The target is a DUF4440 domain-containing protein: MANANTDFQQFFKDREAAGQSFVNGNAGPVTRLIATRVPVTFFGPTGTVEQQAGAIAEVFRKQAAPFRRGDSELETLQVHVDSTSAYWVGIQKARVTIGNLATPMDMNLRVTELFRLEDGAWKLVHRHADPLGPRT

The starting binder is a nanobody: DVQLVESGGGLVQPGGSLRLSCAASGDIFKINVRGWYRQAPGKQRELVATIFYNGQLKYADSVKGRFTISRDNAKNTVYLQMNSLRPEDTAVYYCNAEDLWSRDGLKDYWGQGTLVTVSS

Predicted structure:
Amino acid sequence: MANANTDFQQFFKDREAAGQSFVNGNAGPVTRLIATRVPVTFFGPTGTVEQQAGAIAEVFRKQAAPFRRGDSELETLQVHVDSTSAYWVGIQKARVTIGNLATPMDMNLRVTELFRLEDGAWKLVHRHADPLGPRT
Amino acid sequence: DVQLVESGGGLVQPGGSLRLSCAASGDIFKINVRGWYRQAPGKQRELVATIFYNGQLKYADSVKGRFTISRDNAKNTVYLQMNSLRPEDTAVYYCNAEDLWSRDGLKDYWGQGTLVTVSS
């Protein structure tokens, strides 16, 4: 069996790919990474809090739907992996076409994510995101 | 739960200038995109200018270099400075606001519009 660190590295590649799917209108991959056991907490970019896996998944599906085309990448600032828990802190960079806008825009978020090993599989248990603000 | 009110429209001669204002009220904390659209008689509504939460600006090619979007966060107001106006700029101008991260997906809010007429 691969050790917890090796399994997390593969999981995080799947997490990156889920973000790419999300900015192209498909929340399926990211919703499959959400933990189903409590506690699970998501802090949205405008100050919302979601604490139920079903509600979190539905919010993601609705938020992904207006994306028409996008490219997403993660810039890691910190990462740490223990045997049953992990965290990642970084910038989620995206260039997206959304809603009625015909041209791409940059949509960058500051993100903290926490993960838990749940029945042999890594799961997303906490996400805190907010907009990367303008520089002075 | 967000209300937008445009002002500043009117009749102006070609080559003249106007400044439109759009004041926002209500639950404005959630608004991350502000913009101006216009609709001439018999035509589809088209984007004129957009200002994003991070300061990014977008302009339609037809107005680039003549129109400037700006904002005053203390007054919750965005402006459209329109210079070198042409007859083809005649339209009803609508202010727009968007909530990109609504729990129900992207939400748009619209003002009622202000008429700009460019005529000799």
């Amino acid at each position: 069996m691969a050790n917890a660190n090796t399994d997390f590295q593969q999981f995080f590649k799947d997490r990156e790919a889920a973000g790419q799917s999300f900015v192209n209108g498909n929340a399926g991959p990211v919703t499959r990474l959400i933990a189903t056991r409590v506690p699970v907490t998501f802090f949205g970019p405008t100050g919302t809090v979601e604490q139920q896996a079903g509600a979190i998944a539905e919010v993601f599906r609705k938020q992904a739907a207006p994306f028409r085309r996008g490219d997403s990448e993660l810039e890691t600032l910190q990462v740490h992996v223990d045997s049953t828990s992990a965290y990642w802190v970084g910038i989620q960079k995206a260039r997206v076409t959304i809603g009625n806008l015909a041209t791409p825009m940059d949509m960058n978020l500051r993100v903290t994510e926490l993960f838990r090993l749940e029945d042999g599989a890594w799961k997303l248990v906490h996400r805190h995101a907010d907009p990367l603000g303008p520089r002075t | 739960d967000v209300q937008l009110v445009e002002s500043g429209g009117g009749l102006v001669q070609p080559g003249g200038s106007l400044r439109l204002s759009c004041a926002a009220s209500g639950d404005i904390f959630k608004i991350n995109v502000r913009g101006w659209y216009r609709q001439a008689p018999g035509k589809q509504r088209e984007l004129v200018a957009t200002i994003f939460y991070n300061g990014q600006l977008k302009y339609a090619d037809s107005v680039k270099g003549r129109f400037t979007i700006s904002r005053d966060n203390a007054k919750n107001t965005v402006y459209l400075q329109m210079n070198s106006l042409r007859p083809e700029d005649t339209a009803v101008y609508y202010c727009n606001a968007e909530d990109l991260w609504s729990r129900d997906g992207l939400k748009d809010y619209w003002g009622q519009g202000t008429l700009v007429t460019v005529s000799s």

Numbering runs sequentially along each chain, with no antibody scheme. All structures and changes in binding described here come from prediction, not experiment.

The site has a largely nonpolar middle, including the target's Pro45, Ile98, Met107 and Leu109, which the binder's CDR3 loop covers. The same loop reaches the target's charged Glu50 and Lys62, while CDR2 lies along the target strand from Met105 to Asn108. Each mutant is built on and compared with the working design, the best so far. Mutated residues always belong to the binder, and the residues they touch to the target.

We begin with phenylalanine 52 to histidine in CDR2 and arginine 103 to phenylalanine in CDR3. Phe52 rests on the target's Met105, and Arg103 lies against Thr48 and forms a salt bridge with Glu50. Predicted binding is greatly reduced, and the mutant cannot be placed reliably on the target. Losing a charge pair while making a nonpolar contact more polar is a plausible cause, but the two effects cannot be separated.

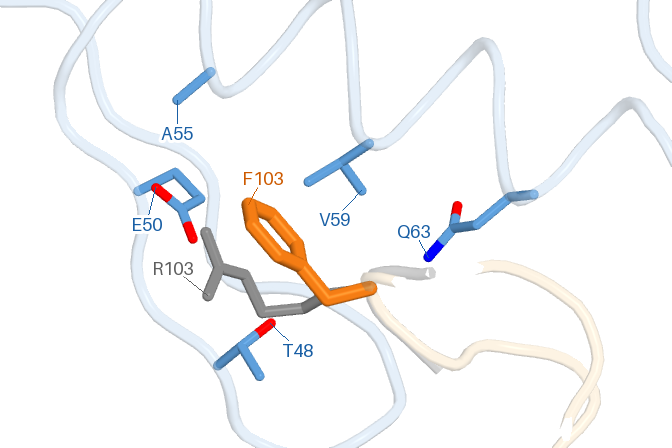
Arginine 103 to phenylalanine, with the old side chain gray, the new one orange, and target residues including Thr48, Glu50 and Val59 blue. These views use one predicted model apiece and draw its polar contacts as dashes; the discussion ignores those that don't recur across predictions.

The next mutant combines valine 33 to isoleucine in CDR1 with glutamate 98 to lysine in CDR3. Val33 has no stable contact, and Glu98 only grazes the target's Leu101. Predicted binding is improved, and this becomes the working design. Ile33 just reaches Ile98 and Leu101, Lys98 makes no lasting contact, and the binder's Lys58 settles against Thr103. A little more nonpolar bulk may help, though such light contacts explain little.

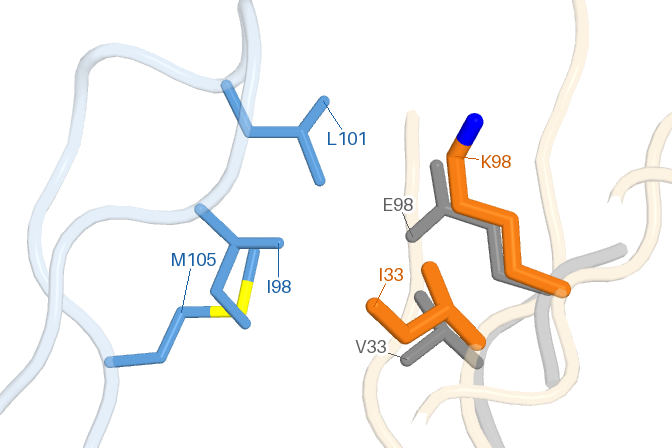
Valine 33 to isoleucine and glutamate 98 to lysine, near the target's Ile98, Leu101 and Met105.

Now take lysine 30 to serine in CDR1 with aspartate 99 to threonine in CDR3. Both original residues brush the target's Thr46. The pair reduces predicted binding and is dropped. Ser30 sits more closely on Thr46, Thr99 loses touch with it, and the binder's Ile33 and Lys98 gain contacts. These shifts do not readily explain the loss.

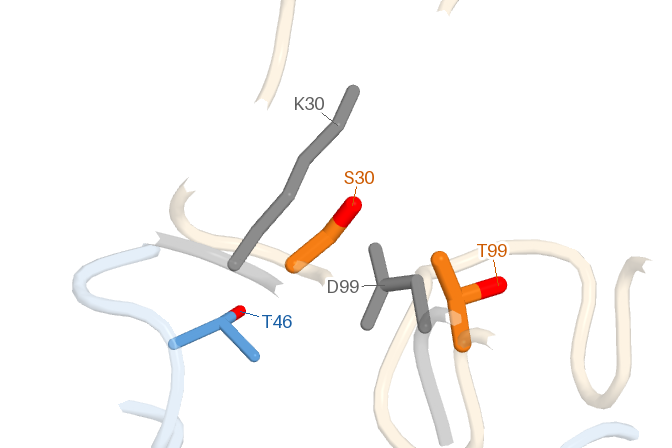
Lysine 30 to serine and aspartate 99 to threonine, beside the target's Thr46.

Two CDR3 neighbours change together: serine 102 to lysine and arginine 103 to glycine. The Ser102 backbone hydrogen-bonds to the target's Gln63, while Arg103 pairs with Glu50 and touches Val59. Predicted binding is sharply reduced, with no dependable bound arrangement. Glycine removes the salt bridge and may loosen the loop, and a lysine next door apparently cannot compensate.

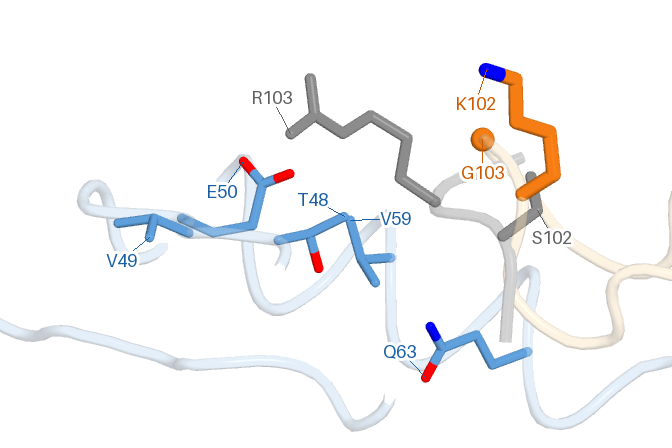
Serine 102 to lysine and arginine 103 to glycine, overlaid on the earlier design's pose near the target's Glu50, Val59 and Gln63.

Consider isoleucine 33 to valine, a reversion, with lysine 58 to glutamate in CDR2. Ile33 lightly touches the target's Ile98 and Leu101, and Lys58 leans on Thr103. Predicted binding is essentially unchanged, so the working design stands. Val33 grazes only Leu101, while Glu58 hydrogen-bonds to the backbone of Ala102 and Thr103. The mutations may each be neutral, or they may cancel.

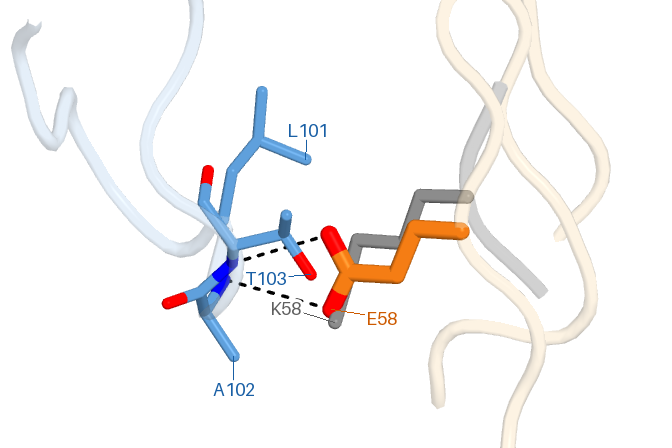
Lysine 58 to glutamate, with the target's Leu101, Ala102 and Thr103.

Phenylalanine 52 to tyrosine adds a hydroxyl to the ring resting on the target's Met105. Here predicted binding is reduced, and the mutant is set aside. Tyr52 keeps the Met105 contact but forms no hydrogen bond to the target. In this setting, its hydroxyl may give up water without gaining a partner.

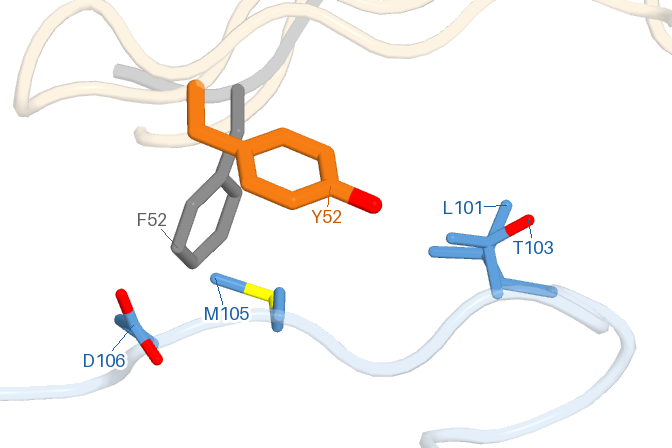
Phenylalanine 52 to tyrosine, among the target's Leu101, Thr103 and Met105.

In CDR3, leucine 100 to serine accompanies leucine 106 to alanine. Leu100 lies against the target's Ile98 and Met107, and Leu106 against Pro66. The result is a large reduction in predicted binding, and no trustworthy model of the complex. The leucines probably bury nonpolar surface that short side chains cannot cover, although their separate shares are unknown.

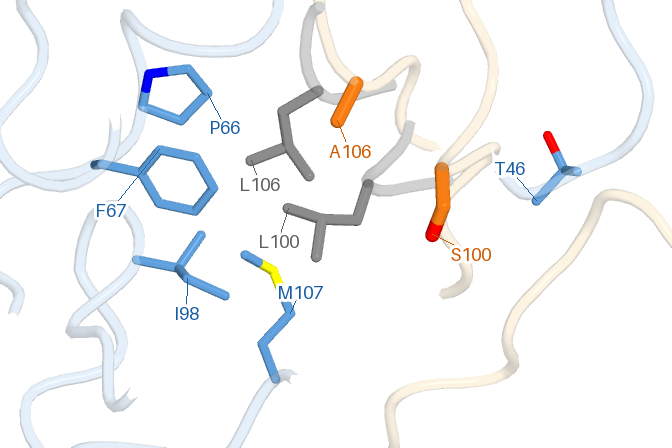
Leucine 100 to serine and leucine 106 to alanine, overlaid on the earlier design's pose near the target's Pro66, Ile98 and Met107.

Asparagine 54 to tyrosine changes a CDR2 residue that hydrogen-bonds to the backbone of the target's Asp106. Predicted binding is improved, and Tyr54 is carried forward. It lies against Asp106, Asn108 and Pro134 and hydrogen-bonds to the Leu132 backbone, while the binder's Phe29 and Lys30 close on Thr46. The broader contact seems to outweigh the hydrogen bonds to target backbone that the binder's Tyr53 and Gln56 lose.

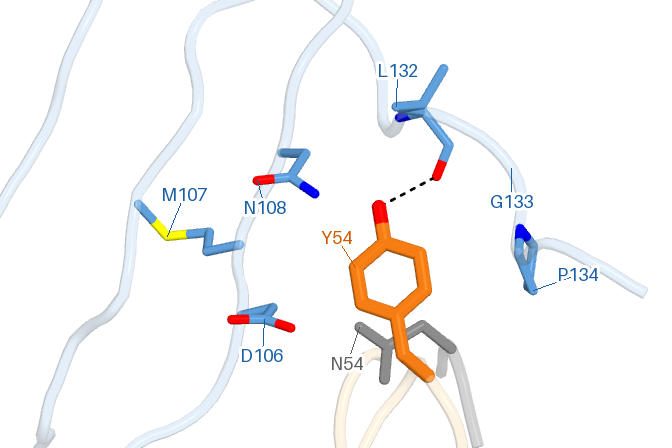
Asparagine 54 to tyrosine, with the target's Asp106, Asn108, Leu132 and Pro134.

Another CDR2 mutant joins phenylalanine 52 to tyrosine with lysine 58 to alanine. Phe52 by now touches the target's Leu101, Thr103 and Met105, while Lys58 only skims Thr103. Together they improve predicted binding, and both enter the working design. Tyr52 keeps the ring contacts and hydrogen-bonds to the Thr103 backbone, and Ala58 fits against Thr103. The hydroxyl now has the partner it lacked earlier, perhaps because Ala58 or Tyr54 alters the local fit. Ala58 could also account for the gain itself.

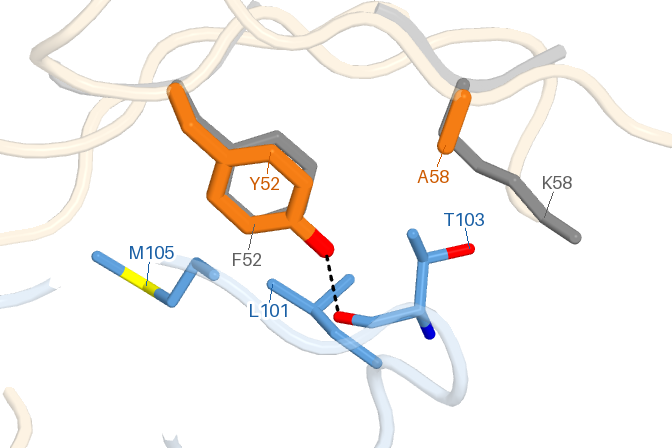
Phenylalanine 52 to tyrosine and lysine 58 to alanine, beside the target's Leu101, Thr103 and Met105.

Lysine 98 to arginine keeps the charge of a side chain that now rests on the target's Leu101. Predicted binding is about unchanged, and Lys98 stays. Arg98 and the binder's Tyr37 both hydrogen-bond to Asn100, but such bonds may do little more than replace bonds to water.

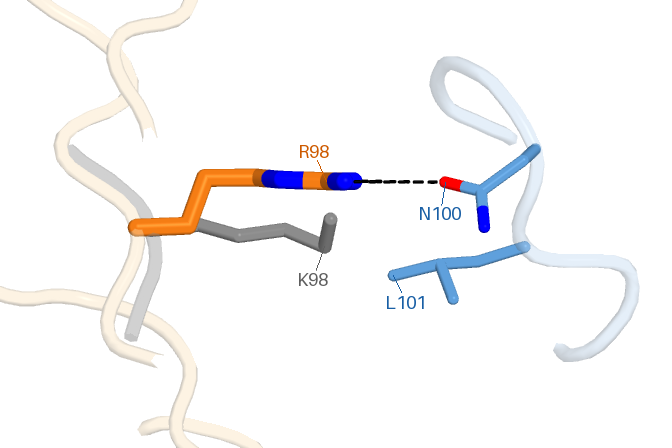
Lysine 98 to arginine, with the target's Asn100 and Leu101.

Next come tryptophan 101 to histidine and arginine 103 to glutamate in CDR3. Trp101 nestles among the target's Phe22, Pro45, Thr46, Gln63, Phe67, Met107 and Leu109. Arg103 pairs with Glu50 and hydrogen-bonds to the Val49 backbone. Predicted binding is greatly reduced, leaving the mutant's placement uncertain. Histidine probably underfills the pocket, and glutamate would face a like charge in Glu50. Either could be responsible.

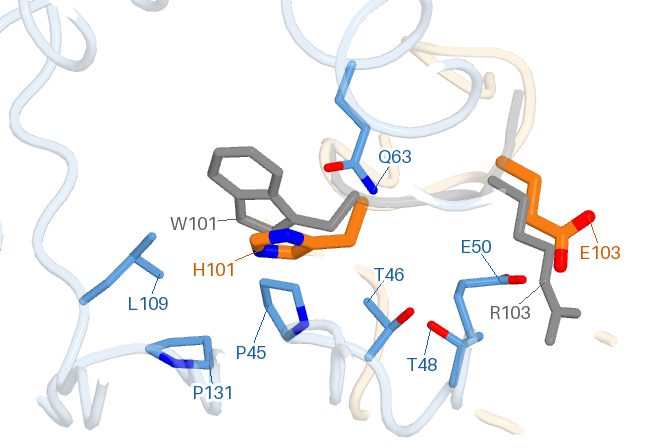
Tryptophan 101 to histidine and arginine 103 to glutamate, near the target's Pro45, Glu50, Gln63 and Leu109.

Lysine 30 to threonine is tried with arginine 103 to phenylalanine. Lys30 contacts the target's Thr46, and Arg103 lies along Thr48 and Val59 while bonding to Glu50 and Val49. This mutant has reduced predicted binding and is not kept. Thr30 still touches Thr46, and Phe103 spreads over Phe42, Gly44, Thr48, Val49, Glu50 and Val59. The ring offers neither salt bridge nor hydrogen bond, which suggests that added surface cannot replace them, though Thr30 may share the blame.

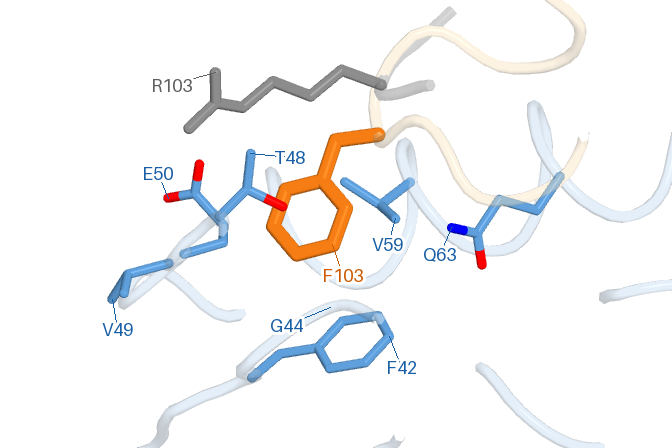
Arginine 103 to phenylalanine, among the target's Phe42, Thr48, Glu50 and Val59.

Now take threonine 50 to leucine in CDR2 with aspartate 99 to glutamine in CDR3. Thr50 just reaches the target's Leu101, and Asp99 grazes Thr46. The pair leaves predicted binding roughly unchanged and is not adopted. Gln99 remains marginal, and Leu50 presses on Leu101 as the binder's Ile33, Tyr52 and Lys98 lose their hold on it. This looks like an even exchange.

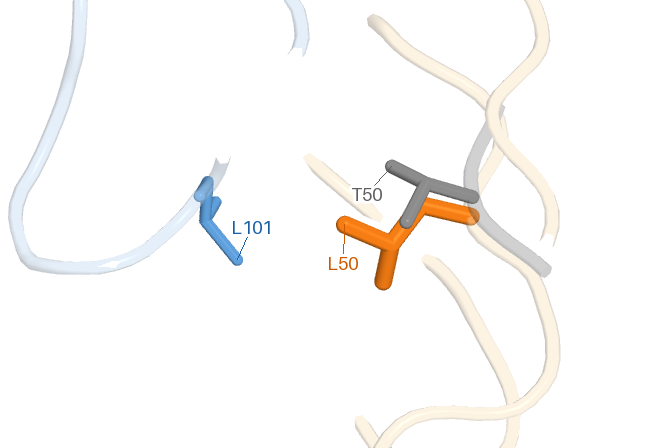
Threonine 50 to leucine, beside the target's Leu101.

Leucine 100 to lysine and serine 102 to aspartate put charges into CDR3. Leu100 covers the target's Ile98 and Met107, and Ser102 bonds through its backbone to Gln63. Predicted binding is strongly reduced, and no convincing complex emerges. Burying lysine against nonpolar side chains is a likely cost, and aspartate may also disturb the loop.

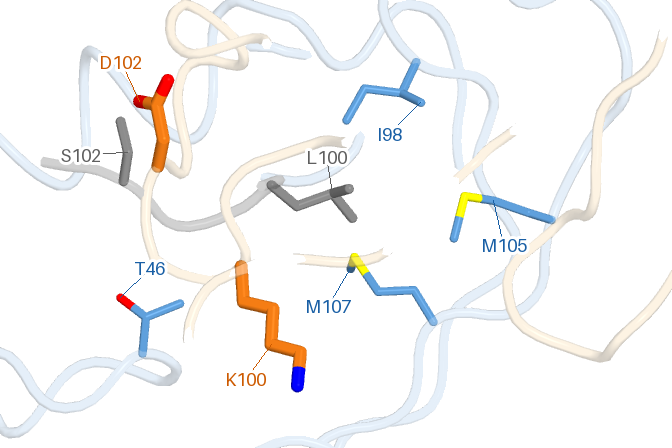
Leucine 100 to lysine and serine 102 to aspartate, overlaid on the earlier design's pose near the target's Ile98, Met105 and Met107.

Isoleucine 33 to tyrosine enlarges a CDR1 side chain that now sits against the target's Leu101 and Met105. Predicted binding is reduced by a wide margin. Tyr33 keeps only Leu101, and the binder's Trp101 gains Pro131 but no longer fits against Phe22 and Gln63. The ring is probably too bulky here and shifts CDR3.

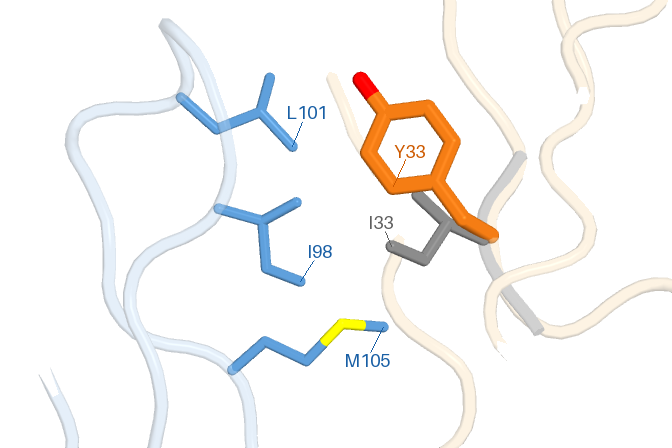
Isoleucine 33 to tyrosine, with the target's Ile98, Leu101 and Met105.

Alanine 58 to glutamine lengthens a CDR2 side chain touching the target's Thr103. Predicted binding is effectively unchanged, so Ala58 remains. Gln58 reaches Leu101 and hydrogen-bonds to Ala102 and Thr103. As with glutamate here, the new bonds may only repay the cost of shedding water.

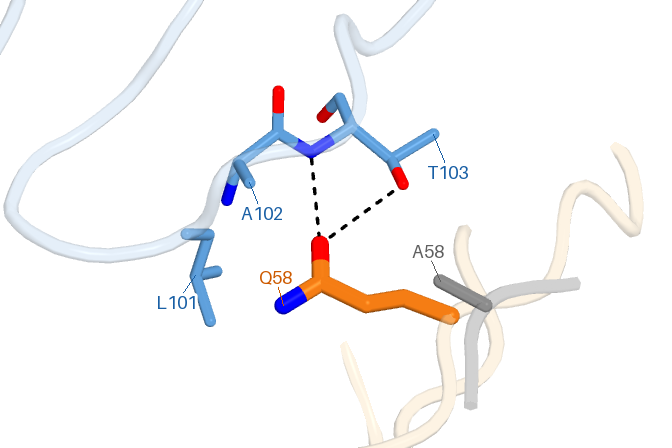
Alanine 58 to glutamine, with the target's Leu101, Ala102 and Thr103.

The best design carries valine 33 to isoleucine, phenylalanine 52 to tyrosine, asparagine 54 to tyrosine, lysine 58 to alanine and glutamate 98 to lysine. Its predicted binding is greatly improved over the start, and its interface is modelled with confidence.

Its sequence is: DVQLVESGGGLVQPGGSLRLSCAASGDIFKINIRGWYRQAPGKQRELVATIYYYGQLAYADSVKGRFTISRDNAKNTVYLQMNSLRPEDTAVYYCNAKDLWSRDGLKDYWGQGTLVTVSS

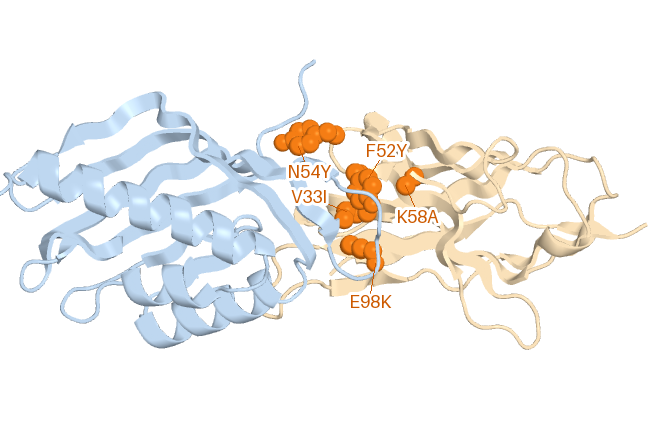
The final complex, with the target pale blue, the binder pale orange, and side chains that differ from the start as orange spheres.

Against this target, the predictions favor a binder whose CDR3 covers the nonpolar middle with a large aromatic at 101 and leucines at 100 and 106, and meets the target's Glu50 with arginine at 103. That evidence comes from paired mutations, so each position's share is uncertain. The binder's Asp104 pairs with the target's Lys62 but is untested.

Around that core, the predictions favor a medium aliphatic residue at binder position 33, tyrosine at 54, and tyrosine at 52 where its hydroxyl can reach the target's Thr103 backbone, as it does alongside Ala58. Extra hydrogen bonds from 58 or 98 bring no clear predicted gain. The changes to avoid are shrinking or charging the nonpolar CDR3 residues, giving up the salt bridge at 103, and placing a bulky ring at 33.